Antibody Fv mutations against an Agaricomycetes DRBM domain-containing protein

Target, a DRBM domain-containing protein from Agaricomycetes (possibly one domain of it): MDSNHYRMQLNNYLQSRRELELDWRMSHEGPNHAPIWTAKAYIGEREYGAGRGTSQGAAKEAAAKVVLDNLKKNP

Starting antibody Fv: VH: QVQLQQPGAELVKPGASVKLSCKASGYTFTLYAMNWVKQRPGQGLEWIGNIKPRKGDTNYNERFKSKATLTVDTSSSTAYMQLSSLTSDDSAVYYCARNWLAKGKFAYWGQGTLVTVSA VL: EIVMTQAAPSVPVTPGESVSISCRSSKSLLSSLDISELYWFLQRPGQSPQLLIYRASYRLSGVPDRFSGSGSGTAFTLRISRVEAEDVGVYYCLQGVSSLPTFGAGTKLELK

Predicted starting complex, target first:
């Protein structure tokens, strides 16, 4: 899937920071045949990003963009 | 508040091994890697390696792979470093250290353990 | 391995003066996020190292504003204005851009 560039960018960054462990917390809501997924990304005790989508992958991609933006901000 | 407790000193003989401890408190131990740093008397700092407590994954400075072994005991929130085949070059202060946030490095340090290798 | 060089092993200073401590790296310290992963530590006599500056220029909470960091890429400076007696110790730079973090050899700040 050549549109999954945010998760790839985040994974590339984390390869230089092997001490960090990204923890995905997934949930969904809505009808079983059309669920809306929420992905929350934790590093340590803090949530660094969250995203929503019609699949787990789409939710993680949206969350990864938020994580990357957060990692670029200073405190 | 984050605290890393280390014993103050260890006196050991050449050729022996020593297992240094670092007891963590004030945070969820399994969510943060523990780092180890060596400082010889009057000299600079060398990173030895780290361990992620949840799965025990380790990363080592190549110069220390044959010297140091990192482990954890998650039930006691304690990280360990075993130093093997001790020589006088191993006489140093050994620190444990934890990163601040995902954006920072080594914000929390133990007080260090002075290892003295003496016949 | 990224080699960190602090060219001055010591810097004498009179209290109240300003000083600069230099650090350079053998490779760029810009991460894939375009952020310089350069850190400054102070180790006072008999104490553990203390983080002062992260990402080249940002002070950790509680660090006095007379400490400032600058630089990017491969050349970095820690400036200490109005040096006080409590600033005595050894200053280390650290790169955190690679999976093998490495320290400079240190620069000792001494009162004249």
């Amino acid at each position: 899937m050549d549109s999954n560039h945010y998760r790839m960018q985040l994974n590339n960054y984390l390869q230089s920071r092997r001490e960090l462990e990204l923890d995905w917390r997934m949930s969904h809501e809505g009808p079983n045949h059309a669920p809306i997924w929420t992905a929350k990304a934790y590093i340590g005790e803090r949530e660094y990003g969250a995203g929503r989508g019609t699949s787990q992958g789409a939710a993680k991609e949206a969350a990864a963009k938020v994580v990357l933006d957060n990692l670029k901000k200073n405190p | 508040q984050v605290q890393l407790q280390q014993p103050g000193a260890e006196l050991v003989k050449p050729g022996a091994s020593v297992k240094l401890s670092c007891k963590a408190s004030g945070y969820t131990f399994t969510l943060y890697a523990m780092n180890w740093v060596k400082q010889r008397p009057g000299q600079g700092l060398e990173w030895i390696g780290n361990i992620k407590p949840r799965k025990g994954d380790t990363n080592y400075n190549e110069r220390f792979k044959s010297k140091a072994t990192l482990t954890v005991d998650t039930s006691s929130s304690t990280a360990y470093m075993q130093l093997s085949s001790l020589t006088s070059d191993d006489s140093a202060v050994y620190y444990c250290a934890r990163n601040w946030l995902a954006k920072g490095k080594f914000a929390y340090w133990g007080q260090g353990t002075l290892v003295t290798v003496s016949a | 391995e990224i080699v960190m060089t602090q060219a001055a092993p010591s810097v004498p200073v009179t209290p109240g003066e300003s000083v600069s401590i230099s650090c350079r790296s053998s490779k760029s310290l810009l991460s894939s996020l375009d952020i310089s992963e350069l850190y400054w530590f102070l180790q006072r006599p008999g104490q553990s190292p203390q983080l002062l500056i992260y990402r080249a220029s940002y002070r950790l909470s509680g660090v006095p504003d007379r400490f400032s960091g600058s630089g990017s890429g491969t050349a970095f400076t820690l400036r200490i204005s109005r040096v006080e007696a409590e600033d005595v110790g050894v200053y280390y730079c650290l790169q955190g851009v690679s999976s093998l973090p490495t320290f400079g050899a240190g620069t000792k700040l001494e009162l004249k």

The site comprised target Y13 on a helix, the loop from R17 to E21, the stretch from I43 to Y48, and the C-terminal end from N70 to P75. The heavy chain covered the loop and the middle stretch, the light chain met Y13, and both reached the C-terminal end. Numbering is sequential along each chain and follows no antibody scheme. All structures and binding changes described here were predicted by computation, and none was observed in an experiment. Each mutant was built on and compared with the working design, the best one up to that point.

Light-chain L33Y+Y58H changed a CDR-L1 leucine that lay against target Y13, L71 and K72, and a CDR-L2 tyrosine that hydrogen-bonded to target N74. The mutant scored far below the starting design and was dropped. It could not be placed reliably on the target. A ring may have been too bulky at position 33, or histidine too short to reach N74, but the two effects could not be separated.

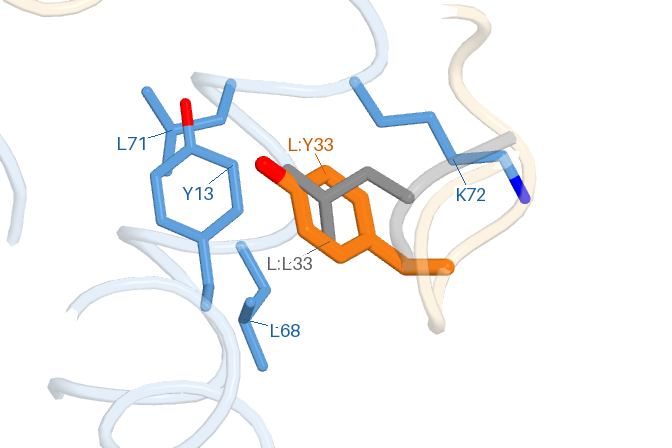
Light-chain L33Y beside target Y13, L68, L71 and K72, with the old side chain in gray, the new one in orange and target residues in blue. Here and below, any dashes link polar atoms that lie close in one sampled model; the description keeps to bonds found in a majority of the models.

Heavy-chain K105N replaced a CDR-H3 lysine that formed a salt bridge with target E19 while lying against the positively charged target R17. Computed binding went up, and the mutant became the working design. The asparagine rested against E19, and heavy-chain K52 gained a hydrogen bond to the target L20 backbone, although heavy-chain N99 and light-chain R55 lost hydrogen bonds. Relief of the repulsion from R17 probably outweighed the lost salt bridge.

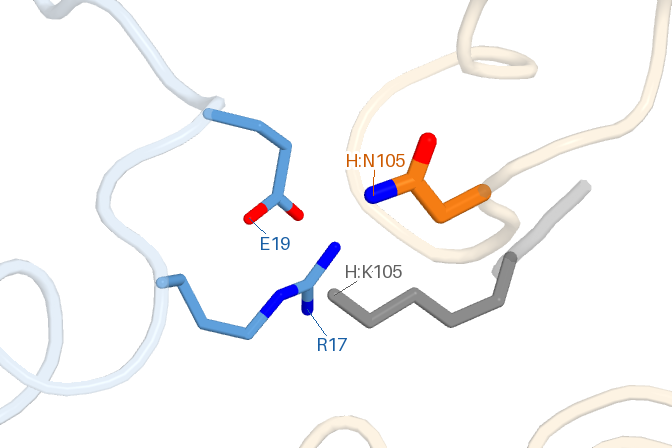
Heavy-chain K105N with target R17 and E19.

Light-chain L33V shortened the leucine that touched target Y13, L71 and K72. This mutant was predicted to bind more weakly, so leucine stayed. Valine still met Y13 and K72 but no longer reached L71, which suggested that leucine's extra length supplied useful hydrophobic contact.

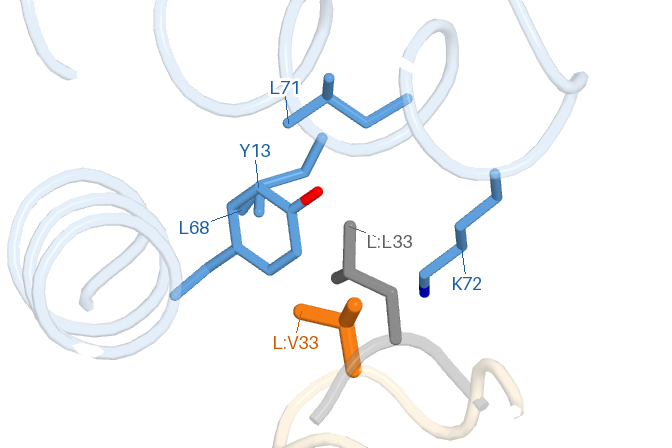
Light-chain L33V with target Y13, L68, L71 and K72.

Heavy-chain Y32N+A102S was combined with light-chain S99Y. Y32 had lain over target G44 and E45 and bonded to the E45 backbone. A102 had made backbone hydrogen bonds to target R17 and Y48 while nestling against L20, I43 and Y48, and S99 had only grazed target Q15 and R18. Computed binding went down sharply, and none of the mutations was kept. N32 had no stable partner, S102 kept bonds to R17 and Y48 but left L20 and I43, and Y99 leaned on R18. Losing nonpolar contact at the two heavy-chain positions was a plausible cause.

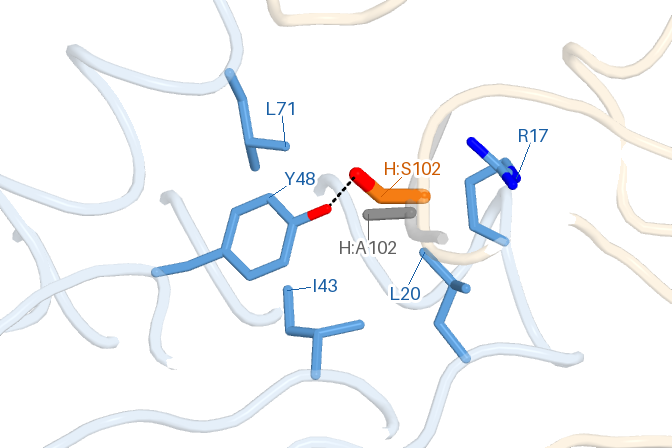
Heavy-chain A102S with target R17, L20, I43, Y48 and L71.

Light-chain S32L enlarged a CDR-L1 serine that just brushed target Y13. It scored about level with the working design and was not adopted. The leucine found target N12, but several heavy-chain contacts disappeared and heavy-chain K103 came near the like charge of target R46, so gains and losses may have cancelled.

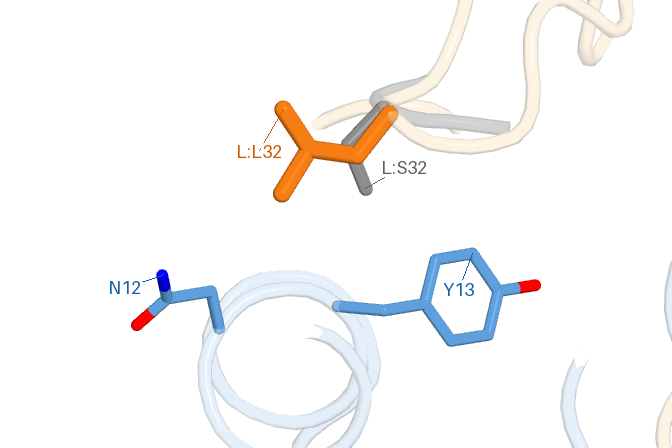
Light-chain S32L with target N12 and Y13.

Heavy-chain N99T+L101T was then tried together with light-chain S32L. In CDR-H3, N99 had been in faint contact with target E19 and L20, and L101 had rested on target R46, while S32 had skimmed target Y13. The mutant scored above the working design and replaced it. Both threonines touched the target only lightly, T99 at E19 and L20, and T101 at R17, L20, R46 and Y48. L32 again met target N12. Light-chain R55 regained its bond to target N74, while heavy-chain T28 lost its bonds to target E45. Since S32L alone had been neutral, the threonines probably contributed, perhaps by shaping the loop, but the contacts did not explain the gain.

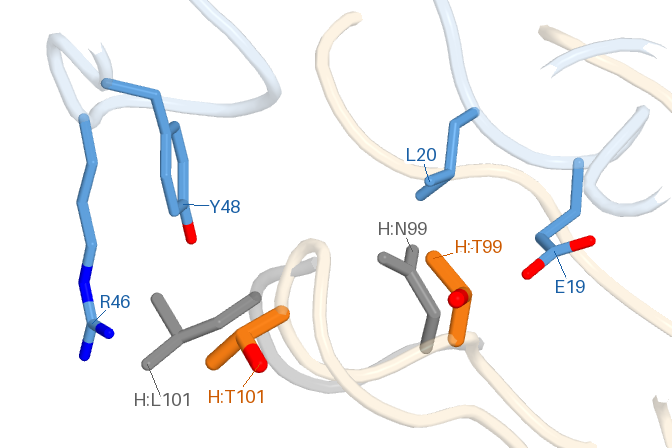
Heavy-chain N99T+L101T with target E19, L20, R46 and Y48.

Heavy-chain A102I came with light-chain E37A+S98T. The alanine had sat against target I43 and Y48, with backbone bonds to R17 and Y48, whereas E37 and S98 had marginal contact with target Y13 and S16, respectively. Predicted binding was far weaker, and the mutant was discarded. No dependable model of the complex emerged, leaving the cause unknown.

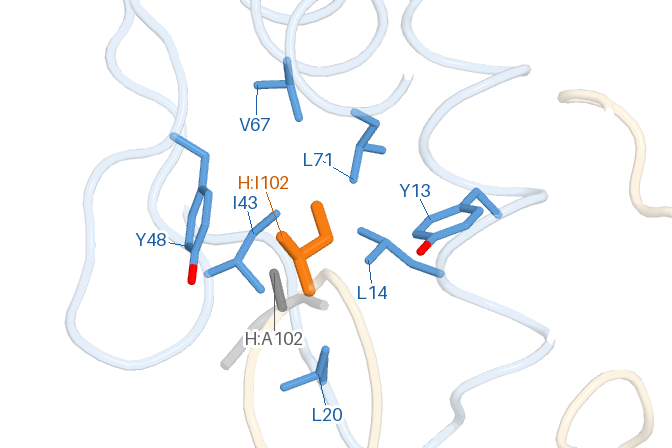
Heavy-chain A102I with target Y13, L14, L20, I43, Y48, V67 and L71.

Heavy-chain A102I was next made alone, replacing the same alanine beside target I43 and Y48. Computed binding went down, and the working design was unchanged. Isoleucine added contact with target L71 but lost the backbone bond to Y48, and neighbouring heavy-chain K103 let go of target N70. In this version of the loop, the larger branched side chain seemed to fit only by disturbing nearby hydrogen bonds.

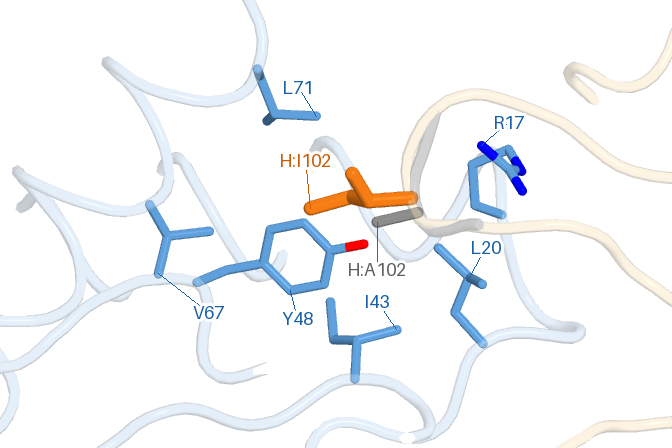
Heavy-chain A102I with target R17, L20, I43, Y48, V67 and L71.

Heavy-chain R54S+N59W was joined with light-chain S31W. In CDR-H2, R54 had formed a salt bridge with target E21 and N59 a hydrogen bond with target R18, while S31 had touched target Y13. The mutant scored far below the working design and was set aside. S54 made only a neutral hydrogen bond to E21, W59 lay on R18 without bonding to it, and W31 contacted Y13 and bonded to target S16. The light chain also lost contacts at target K72 and N74. The added aromatic surface apparently did not make up for the lost polar pairings.

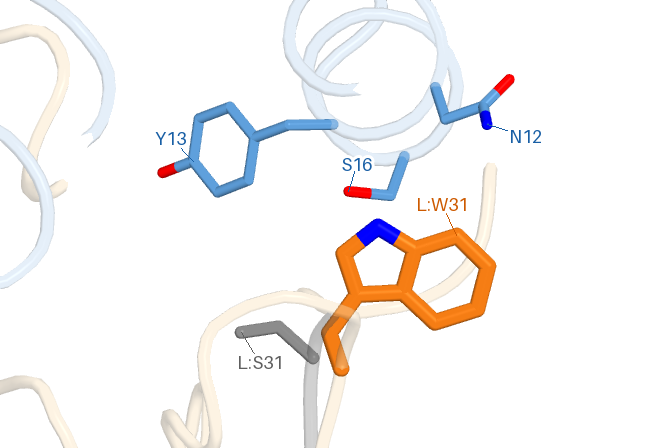
Light-chain S31W with target N12, Y13 and S16.

Light-chain S31D put a negative charge in place of the serine next to target Y13. Computed binding was essentially unchanged, and serine was retained. Aspartate touched Y13 as serine had and formed no salt bridge, which may be why the charge made little difference.

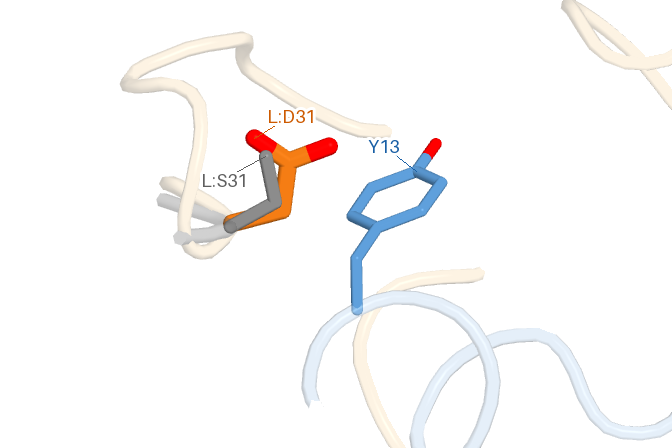
Light-chain S31D with target Y13.

Heavy-chain W100D+A102I altered a CDR-H3 tryptophan with no persistent target contact, along with the alanine that met target R17, I43 and Y48. The mutant was predicted to bind more tightly and became the working design. The loop's contacts were rearranged: D100 bonded through its backbone to R17, and I102 lay against target L71 and P75. Heavy-chain T28 recovered its bonds to target E45, although heavy-chain K103 lost those to target N70. Because A102I alone had scored lower, W100D made the difference in this pairing. It may have let the loop settle where isoleucine had room, and its charge may have suited nearby R17.

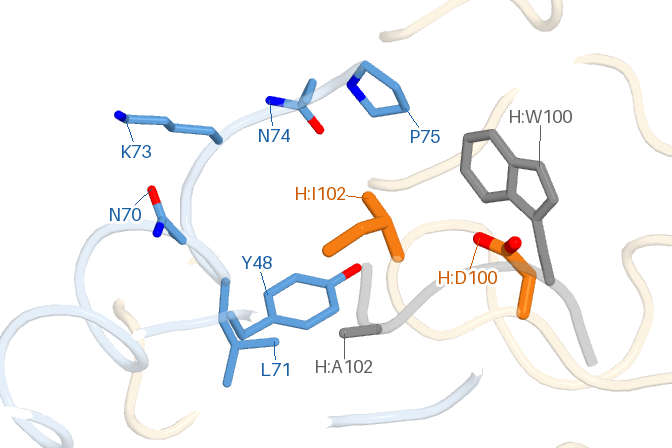
Heavy-chain W100D+A102I, with the old binder laid onto the new pose, beside target Y48, N70, L71, K73, N74 and P75.

Heavy-chain T99S accompanied light-chain Y54H+R55V. T99 had rested on target E19 and the framework residue Y54 on target N74, while R55 had hydrogen-bonded to N74 and the backbone of target L71 and K73. Computed binding fell steeply, and the mutations were not kept. S99 scarcely reached E19, H54 bonded to the target P75 backbone, and V55 merely touched P75. Arginine suits the exposed carbonyls at a helix end, and valine's side chain cannot bond to them, so this was a likely but unisolated cause.

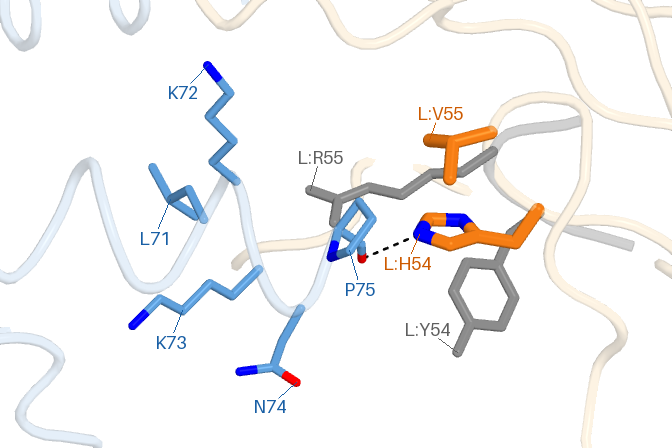
Light-chain Y54H+R55V with target L71, K72, K73, N74 and P75.

Heavy-chain A33H and light-chain Y54W enlarged residues that lay against target E19 and N74, respectively. The pair scored far below the working design and was dropped. H33 contacted target E19 and E21 and bonded to the E19 backbone, and W54 moved onto target P75. Meanwhile heavy-chain K52 lost its hold on target R18 and E19, and heavy-chain R54 lost its salt bridge to E21. The histidine may have crowded CDR-H2 away from the target loop.

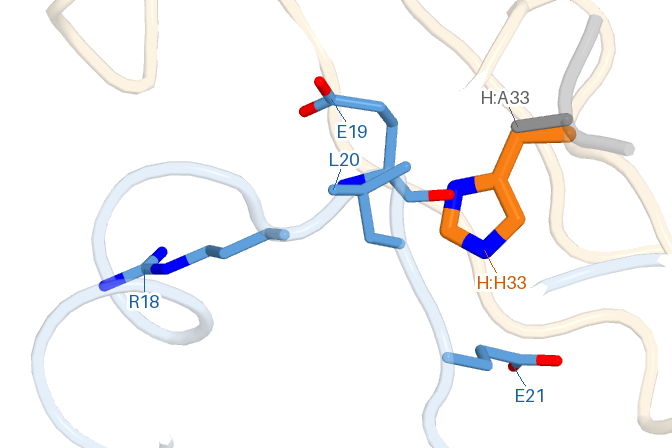
Heavy-chain A33H with target R18, E19, L20 and E21.

Heavy-chain I102T+K103A+N105P changed CDR-H3 where I102 met target L71 and P75, K103 grazed P75, and N105 touched target E19. The mutant was predicted to bind more weakly and was not carried forward. T102 kept only P75, A103 had no lasting contact, and P105 hardly met E19. Lost hydrophobic contact with L71 could have been responsible, as could proline's restriction of the backbone.

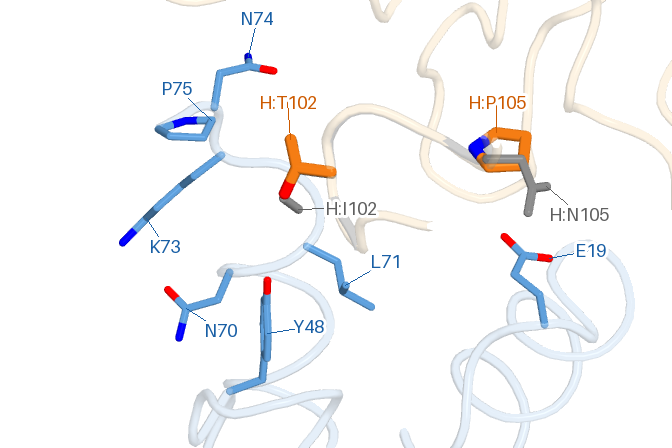
Heavy-chain I102T+N105P with target residues including E19, Y48, L71 and P75.

Heavy-chain Y27V and light-chain Y58F replaced a tyrosine at the fringe of target E45 and another that lay against and hydrogen-bonded to target N74. Computed binding went down by a wide margin, so both tyrosines stayed. The modelled placement was too uncertain to give contacts. Phenylalanine lacks the hydroxyl for the N74 bond, but Y27 might also have supported the shape of CDR-H1.

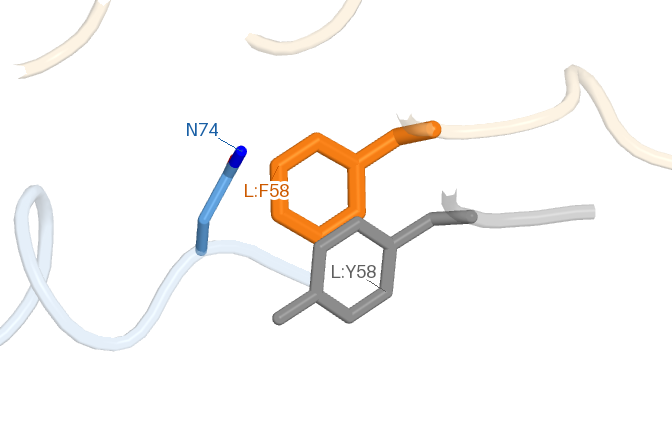
Light-chain Y58F with target N74.

Heavy-chain I102Y was combined with light-chain L32N+R55D. I102 had touched target L71 and P75, L32 had touched target N12, and R55 had bonded to target L71, K73 and N74. This mutant scored far below the working design and was rejected. Y102 spread over target Y48, L71, N74 and P75 and bonded to N70, and N32 bonded to the backbone of target Q9 and Y13. D55, however, made no stable contact, and light-chain L33 and I35 lost target L71 and K72, respectively. An acid facing backbone carbonyls probably cost more than the new contacts returned, though the other mutations may have shared the blame.

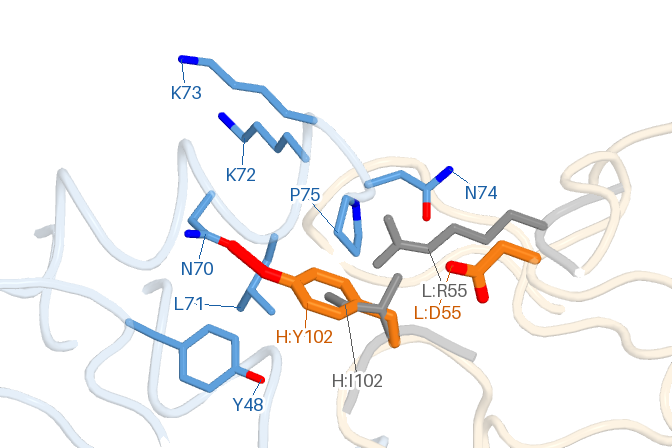
Heavy-chain I102Y and light-chain R55D with target Y48 and N70 through P75.

The best design carried heavy-chain N99T+W100D+L101T+A102I+K105N and light-chain S32L. It scored far above the starting design, and its interface was modelled with confidence.

Final sequence: VH: QVQLQQPGAELVKPGASVKLSCKASGYTFTLYAMNWVKQRPGQGLEWIGNIKPRKGDTNYNERFKSKATLTVDTSSSTAYMQLSSLTSDDSAVYYCARTDTIKGNFAYWGQGTLVTVSA VL: EIVMTQAAPSVPVTPGESVSISCRSSKSLLSLLDISELYWFLQRPGQSPQLLIYRASYRLSGVPDRFSGSGSGTAFTLRISRVEAEDVGVYYCLQGVSSLPTFGAGTKLELK

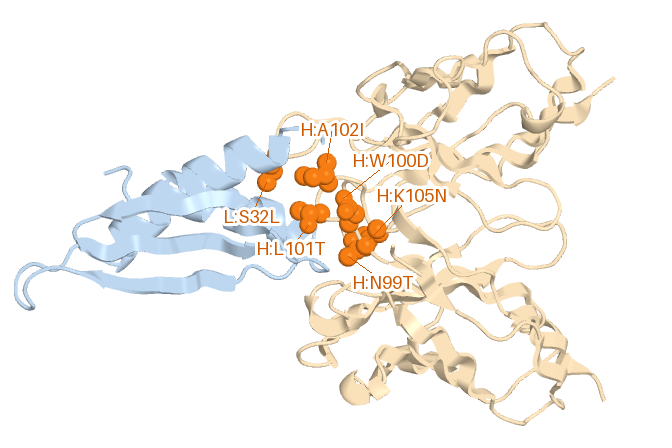
The whole final complex, with the target in pale blue, the binder in pale orange and side chains that differ from the start as orange spheres.

Overall, the predictions favored a CDR-H3 that met target R17 through the backbone of heavy-chain D100 and T101, with neutral asparagine in place of lysine at heavy-chain 105. Heavy-chain T99 and N105 lay against target E19, and T101 covered target I43 and Y48. Isoleucine at heavy-chain 102 supplied nonpolar contact with target L71 and P75, but was favored only alongside W100D.

Around that loop, the favored design kept aromatic heavy-chain Y32 and hydrogen-bonding T28 at target E45, a small heavy-chain A33 by target E19, and basic heavy-chain K52 and R54 at the target R18 backbone and E21. It also kept light-chain L33, long enough to reach target L71, and the hydrogen-bond donors light-chain R55 and Y58 at the target's C-terminal end. Of these, only L33 was tested alone, so the other preferences were less certain. The predictions argued against shortening that leucine, stripping those donors, placing positive charge beside target R17, or adding bulky rings whose new contacts came with the loss of existing salt bridges and hydrogen bonds.